Side-chain changes in a minibinder against a Photobacterium four-helix bundle

A tryptophan, the only one in the target, sits with two phenylalanines in an aromatic patch at one side of this binding site. The target was a four-helix bundle protein from Photobacterium, possibly one domain of a larger chain, and the binder was a helical miniprotein of 64 residues. All the structures and binding changes here came from computation, not experiment.

Target sequence: MQFQKLEVWKRSFNLTKQITLDVQNCKDFSFKDQISRSALSIPSNIAEGEERETNAEAARFLYIAKGSCGELYTQILLGKEIGYINSAKADTYLKEALSISRMLAGLIKYRKGNVR

Starting binder sequence: NEKKKKELIKTILIAIRTKKDAAIMMDFLKDSNDDDDKEVFKILVKLYKKYKKKYKKAVKELLS

Modelled complex:
Amino acid sequence: MQFQKLEVWKRSFNLTKQITLDVQNCKDFSFKDQISRSALSIPSNIAEGEERETNAEAARFLYIAKGSCGELYTQILLGKEIGYINSAKADTYLKEALSISRMLAGLIKYRKGNVR
Amino acid sequence: NEKKKKELIKTILIAIRTKKDAAIMMDFLKDSNDDDDKEVFKILVKLYKKYKKKYKKAVKELLS
């Protein structure tokens, strides 16, 4: 699939794997569920956007992915503060989430303003 | 009533999306020999089943 070659998809897919493994033993089921769903949403929406026929629809899905990235960032920060996520790993995840968000912003701009 | 119906619809939509998201990632992981990938796959199967159950319950309640 074409989206598998996108760096932002690859990085979001890998981040999702890391988060899933790191929170698997968390006893706070609500936190575990919420952070897992936010992480999963990022690569899924990137892939869905790449399947769309128009740049406008593609950008819409990339905006959804970027929103999920913001949710994930907040959840990682909370997890760090309350001790659900190891502090050093959380700092790595926070940097990665920011990088993915910036890549999504660039891709959205490309999709919306390509002819500008 | 209307508030309850809106919450059931939200639950259904979340369940549809979560099942889809989990299934997509499971498909990419299903043939991996990496131990971490196998563990992630098992976790995602549980998440998928959880939201399948939530979907069925919410649909039943909405239609009752």
């Amino acid at each position: 699939m074409q989206f598998q070659k996108l760096e932002v998809w690859k990085r979001s897919f890998n981040l999702t794997k890391q988060i899933t493994l790191d929170v698997q033993n968390c006893k706070d089921f609500s936190f575990k569920d919420q952070i897992s769903r936010s992480a999963l949403s990022i690569p899924s929406n990137i892939a869905e956007g790449e399947e769309r026929e128009t740049n406008a629809e593609a950008a819409r899905f990339l905006y959804i992915a970027k929103g999920s990235c913001g949710e994930l960032y907040t959840q990682i920060l909370l997890g760090k503060e309350i001790g659900y996520i190891n502090s050093a790993k959380a700092d790595t995840y926070l940097k990665e989430a920011l990088s993915i968000s910036r890549m999504l912003a660039g891709l959205i701009k490309y999709r919306k303003g390509n002819v500008r | 009533n209307e508030k309850k119906k809106k919450e059931l619809i939200k639950t259904i939509l979340i369940a549809i999306r979560t099942k889809k998201d989990a299934a997509i990632m499971m498909d990419f992981l299903k043939d991996s020999n990496d131990d971490d990938d196998k563990e992630v796959f098992k976790i995602l199967v549980k998440l998928y089943k959880k939201y399948k159950k939530k979907y069925k319950k919410a649909v039943k309640e909405l239609l009752s």

In the starting model, the binder's first helix ran from the target's Arg37, Ser44 and Glu48, past Leu40, to the aromatic patch of Phe3, Trp9 and Phe13. Its second helix covered the target's Lys17, Thr20 and Leu21 and reached across to Asp33. Each round mutated the best design so far, called the parent sequence.

Round 1 tried E39G+V40I in the second helix. The binder's Glu39 had rested against the target's Leu21, and Val40 against Lys17, Thr20 and Leu21. The pair was predicted to weaken binding. Ile40 kept the same partners, while Gly39 made no lasting contact. Glycine removes the side chain and tends to loosen a helix, which made it the likelier cause, though neither mutation was tested alone.

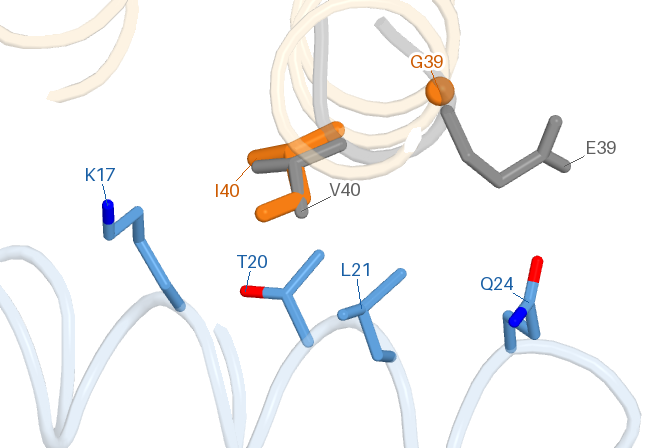
E39G+V40I beside the target's Lys17, Thr20, Leu21 and Gln24, with old side chains in gray, new ones in orange and target residues in blue. Dashes in these pictures mark polar contacts in a single prediction; some don't hold up in repeat predictions, and the text doesn't count them.

Round 2 moved to the first helix with D21S+M25F. The binder's Asp21 had lain against the target's Leu40 and hydrogen-bonded to Ser44, and Met25 had nestled among the target's Phe13, Thr16, Lys17 and Leu40. Predicted binding weakened sharply, and the variant could not be placed reliably on the target. A rigid ring may not have fitted where flexible methionine did, or serine may have been too short to stand in for aspartate.

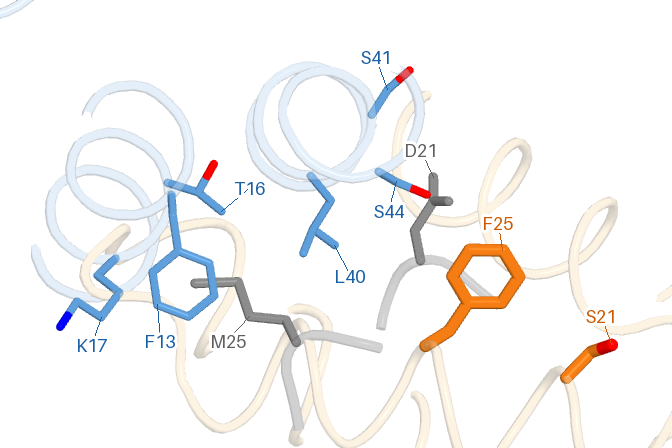
D21S+M25F overlaid on the parent's pose, near the target's Phe13, Thr16, Lys17, Leu40 and Ser44.

Round 3 changed both helices with F28M+L47F. The binder's Phe28 had contacted the target's Phe3, Gln4, Trp9 and Phe13, whereas Leu47 had only grazed Asp33 and Leu40. These mutations were predicted to strengthen binding, and both entered the parent sequence. Met28 kept the partners of the ring it replaced, and Phe47 pressed against the target's Asp33, Ser36, Arg37 and Leu40. The larger side chain at 47 probably filled space that leucine had left open, although the gain can only be assigned to the pair.

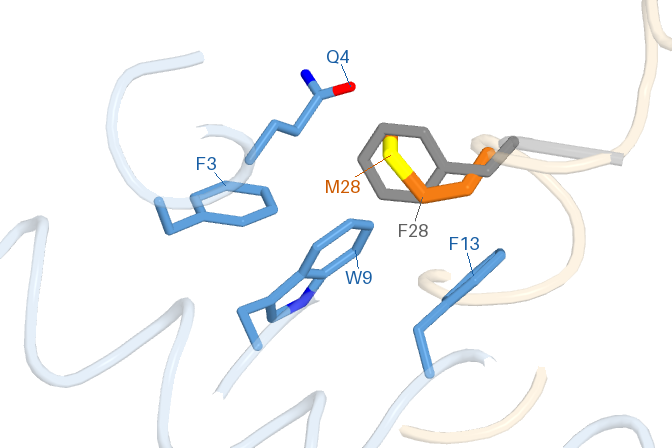
F28M among the target's Phe3, Gln4, Trp9 and Phe13.

Round 4 was I14V alone, at a first-helix position where isoleucine had leaned on the target's Arg37. Predicted binding was essentially unchanged, and the parent sequence kept Ile14. The shorter valine only brushed Arg37, which suggested that this contact contributed little.

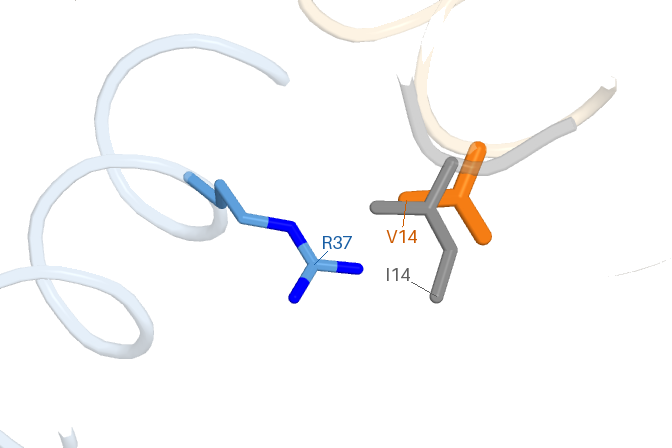
I14V next to the target's Arg37.

Round 5 combined neighbors in the first helix, I24L+M25F. Ile24 had made slight contact with the target's Ser44, and Met25 had sat among the target's Phe13, Thr16, Lys17 and Leu40. The combination was predicted to weaken binding greatly, and it gave no dependable model of the complex. Both variants carrying Phe25 had now fared badly, pointing to a poor fit for the ring, though each had a second mutation.

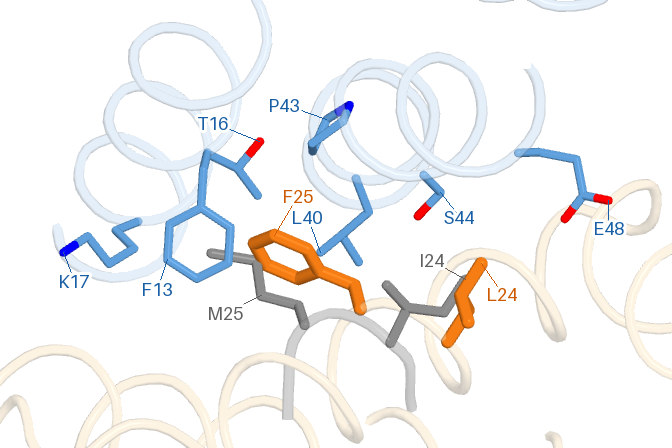
I24L+M25F with the target's Phe13, Thr16, Lys17, Leu40, Pro43, Ser44 and Glu48.

In round 6 the mutations were K20E+M28L, both in the first helix. Lys20 had formed a salt bridge with the target's Glu48, and Met28 had covered the aromatic patch and Gln4. A large drop in predicted binding followed, leaving the binder's placement uncertain. Reversing the charge would have set one carboxylate near another, a plausible source of repulsion. Branched leucine may also have followed the aromatic surface less well than methionine.

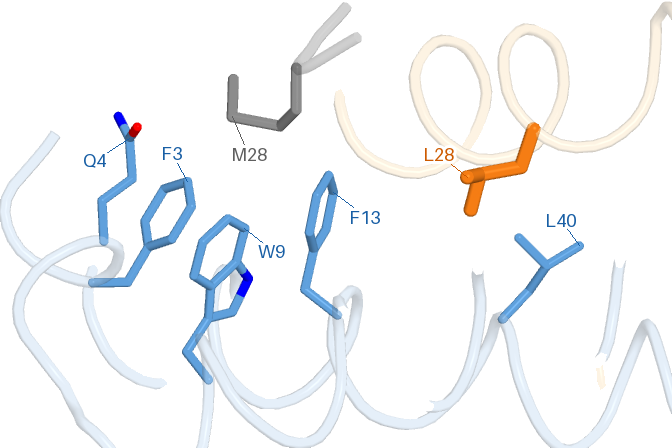
M28L superimposed on the parent's pose, with the target's Phe3, Gln4, Trp9, Phe13 and Leu40.

Round 7 tested I14V+A22R in the same helix, where Ile14 had touched the target's Arg37 and Ala22 had just reached Leu40. Binding was predicted to weaken severely, and no trustworthy arrangement emerged. Since I14V alone had been neutral, Arg22 was the probable cause. A long, charged side chain would be hard to accommodate in the nonpolar space beside the target's Leu40.

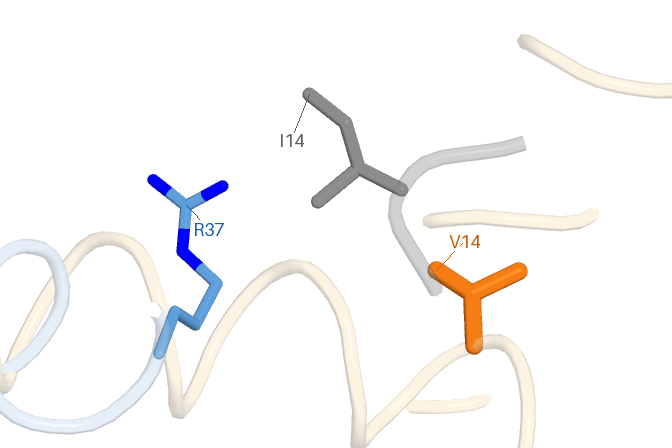
I14V laid over the parent's pose, beside the target's Arg37.

Round 8 introduced K20V+L44D. Lys20 in the first helix had paired with the target's Glu48, and Leu44 in the second had packed against the target's Leu40. The prediction was for much weaker binding, with no reliable contacts to inspect. Valine cannot form the salt bridge, and aspartate would put a charge against a hydrophobic side chain, so either mutation could have done the damage.

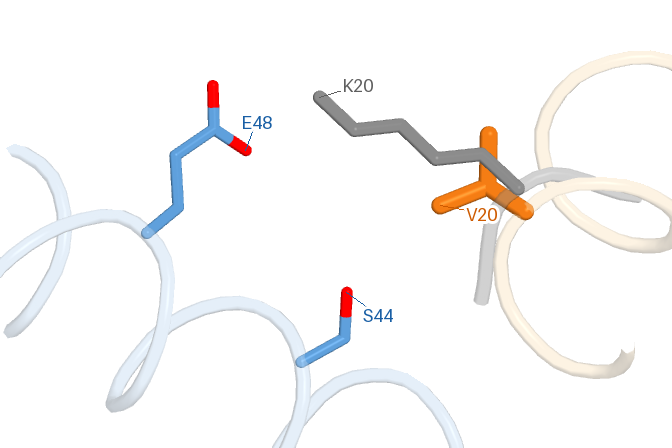
K20V placed on the parent's pose, near the target's Ser44 and Glu48.

Round 9 made D36N+F47V in the second helix. The binder's Asp36 had touched the target's Leu21, and Phe47 had spanned the target's Asp33, Ser36, Arg37 and Leu40. Together they were predicted to weaken binding. Asn36 still met Leu21, but Val47 had no consistent contact, and the binder's Met28 also lost touch with the target's Gln4. Like round 3, this suggested that position 47 needed a large side chain to reach the target.

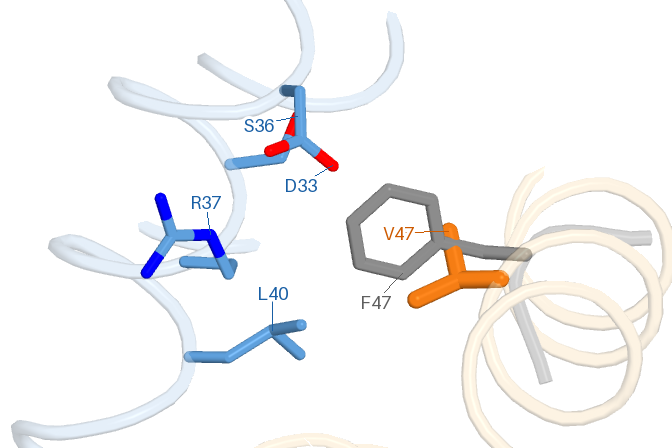
F47V opposite the target's Asp33, Ser36, Arg37 and Leu40.

Round 10 was the single mutation T18V, at a first-helix threonine that had rested on the target's Arg37. It left predicted binding about where it was and was not carried forward. Val18 also lay against Arg37, although the binder's Ile14 no longer did. Valine has nearly the shape of threonine, so the hydroxyl seemed dispensable.

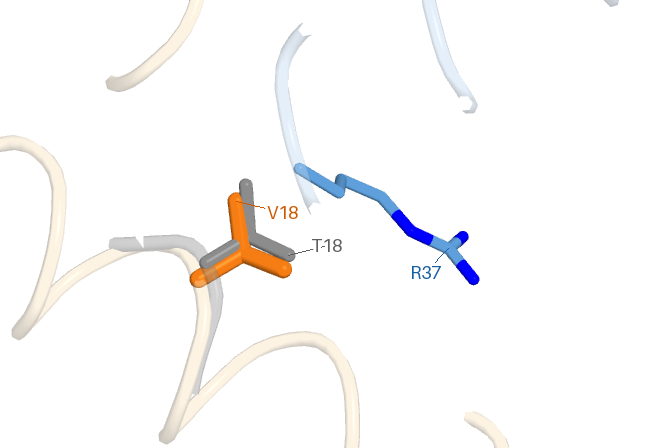
T18V alongside the target's Arg37.

Round 11 tried T18I+L29Q in the first helix, where Thr18 had met the target's Arg37 and Leu29 had lain on Phe13. This was predicted to weaken binding substantially, and the complex could not be modelled with confidence. Polar glutamine was probably a poor replacement for leucine against an aromatic ring. The tolerance for valine at 18 did not clear isoleucine, however, which is larger.

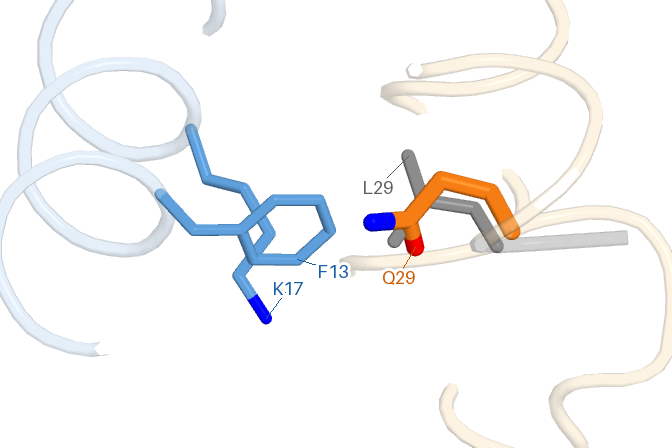
L29Q near the target's Phe13 and Lys17.

Round 12 altered adjacent aspartates in the second helix with D36E+D37F. Asp36 had contacted the target's Leu21, and Asp37 had made a salt bridge to Lys17. Predicted binding fell steeply, with no well-defined bound position. Phenylalanine could not have kept that salt bridge, which offered one explanation, but the longer glutamate at 36 may have mattered too.

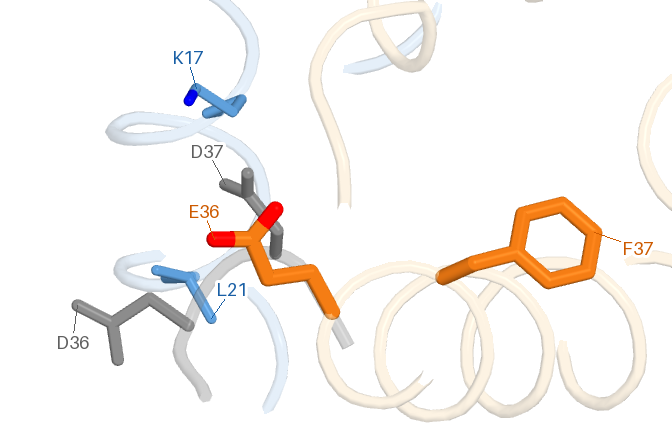
D36E+D37F overlaid on the parent's pose, with the target's Lys17 and Leu21.

Round 13 brought M28W+E39K. Met28 in the first helix had touched the target's Phe3, Gln4, Trp9 and Phe13, and Glu39 in the second had touched Leu21. Binding was predicted to strengthen, so both mutations joined Phe47 in the parent sequence. Trp28 gave up Gln4, kept the aromatic partners and extended to the target's Pro43 and Ala47, while Lys39 stayed on Leu21. The broad indole ring plausibly helped by covering more nonpolar surface, though the charge reversal at 39 may have shared the credit.

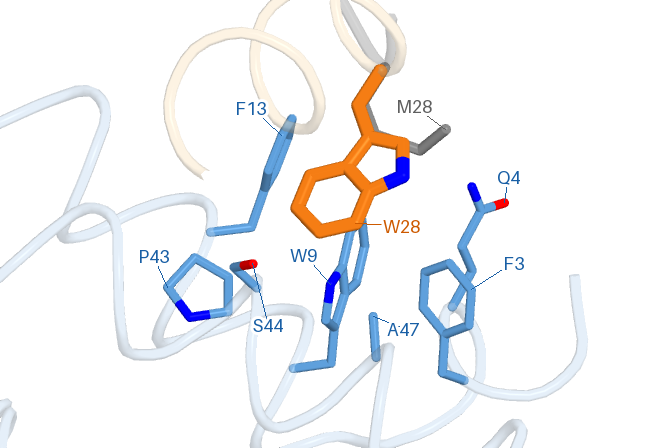
M28W amid the target's Phe3, Gln4, Trp9, Phe13, Pro43, Ser44 and Ala47.

Round 14 tested R17S+A22I in the first helix. The binder's Arg17 had engaged the target's Ser44 and Glu48 in the starting model but by now only skimmed Asn45, and Ala22 lay at the fringe of Leu40. No appreciable change in binding was predicted, and the parent sequence stood. Ser17 had no persistent partner, and Ile22 remained in marginal contact with Leu40. The arginine had apparently become expendable. Position 22 accepted some extra bulk, so the trouble in round 7 more likely came from arginine's charge or length.

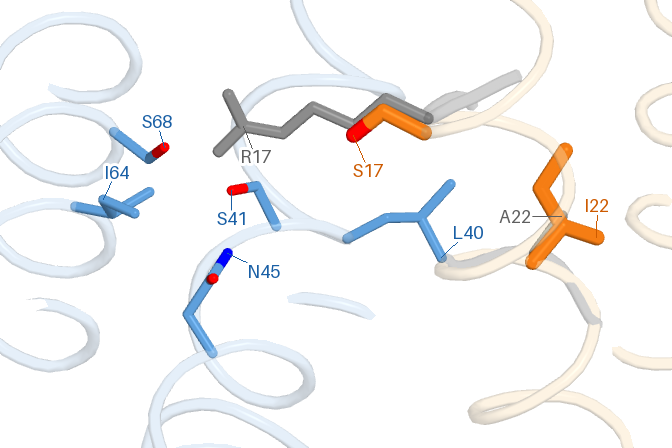
R17S+A22I with the target's Leu40, Ser41, Asn45, Ile64 and Ser68.

Round 15 applied D21M+W28F to the first helix. Asp21 had touched the target's Leu40 and hydrogen-bonded to Ser44, and Trp28 had stretched from the aromatic patch to Pro43 and Ala47. The double mutation was predicted to weaken binding. Met21 lay against Leu40, Ser41 and Ser44 without the hydrogen bond, and Phe28 regained Gln4 but lost Pro43 and Ala47. The missing polar bond, the smaller ring or both could have accounted for the decline.

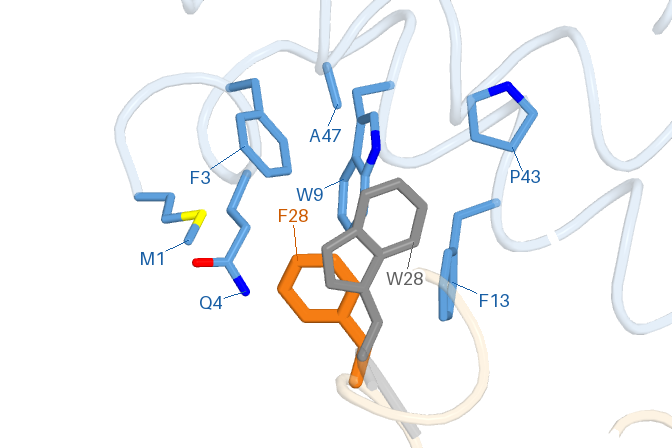
W28F beside the target's Phe3, Gln4, Trp9, Phe13, Pro43 and Ala47.

Round 16 was I24K, replacing a first-helix isoleucine that had made only glancing contact with the target's Ser44. This mutation was predicted to strengthen binding, and it became part of the parent sequence. Lys24 lay along Ser44, hydrogen-bonded to both its side chain and its backbone, and formed a salt bridge with the target's Glu48. Here the gain belonged to a single mutation, most likely because a long side chain ending in an amine suited polar groups that isoleucine could not satisfy.

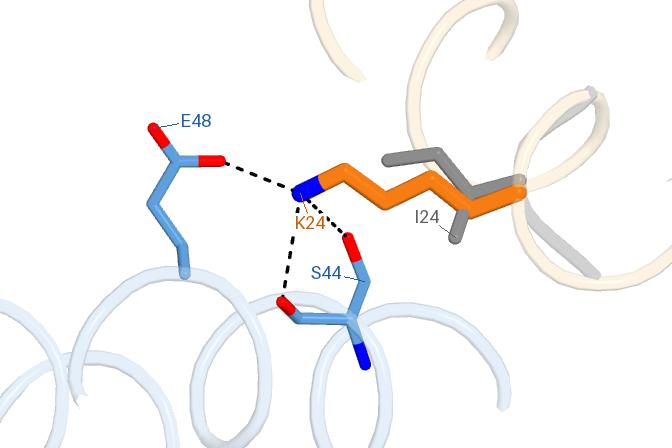
I24K facing the target's Ser44 and Glu48.

Round 17 paired A15T+D36E. Ala15 in the first helix had made no regular contact with the target, and Asp36 in the second had rested on the target's Leu21. Binding was predicted to weaken greatly, and no convincing complex was obtained. The parent's contacts did not explain this. Glu36 had also appeared in round 12 and so came under suspicion, but beta-branched threonine could have disturbed the binder's own helix.

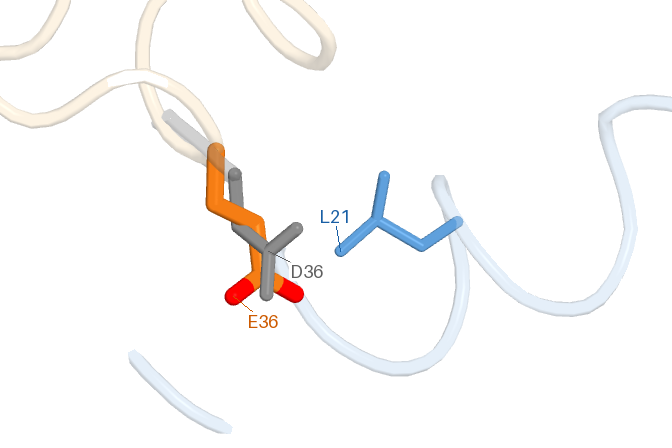
D36E superimposed on the parent's pose, next to the target's Leu21.

The best design was the one from round 16, carrying I24K+F28W+E39K+L47F relative to the start. It was predicted to bind far better than the starting design, and its interface was modelled with confidence.

Final binder sequence: NEKKKKELIKTILIAIRTKKDAAKMMDWLKDSNDDDDKKVFKILVKFYKKYKKKYKKAVKELLS

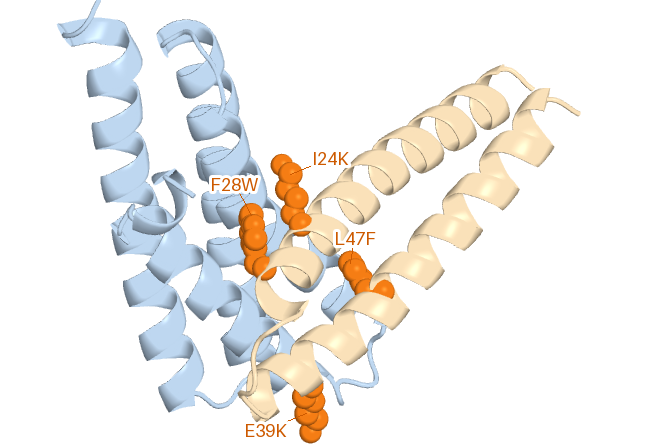
The whole final complex, with the target in pale blue, the binder in pale orange and the side chains that differ from the start as orange spheres.

Overall, the predictions favored large aromatic side chains at two binder positions: tryptophan at 28, bridging the target's aromatic patch to Pro43 and Ala47, and phenylalanine at 47, covering the stretch from Asp33 to Leu40. Both preferences were inferred from paired mutations. The cleanest evidence was for lysine at 24, facing the target's Ser44 and Glu48. The favored design also kept a nonpolar center of Met25, Leu29, Val40, Ile43 and Leu44. Around it, the binder's Lys20, Asp21 and Asp37 paired with the target's Glu48, Ser44 and Lys17, respectively, while the untested Lys50 and Tyr51 engaged the target's Asp33.

The predictions tolerated valine at binder position 14 or 18, and serine at 17 together with isoleucine at 22. With the caution that these mutations all came in pairs, they argued against phenylalanine at 25, arginine at 22, glutamate at 36, glycine at 39, polar residues at 29 or 44, smaller side chains at 28 or 47, and giving up the polar pairings at 20, 21 and 37.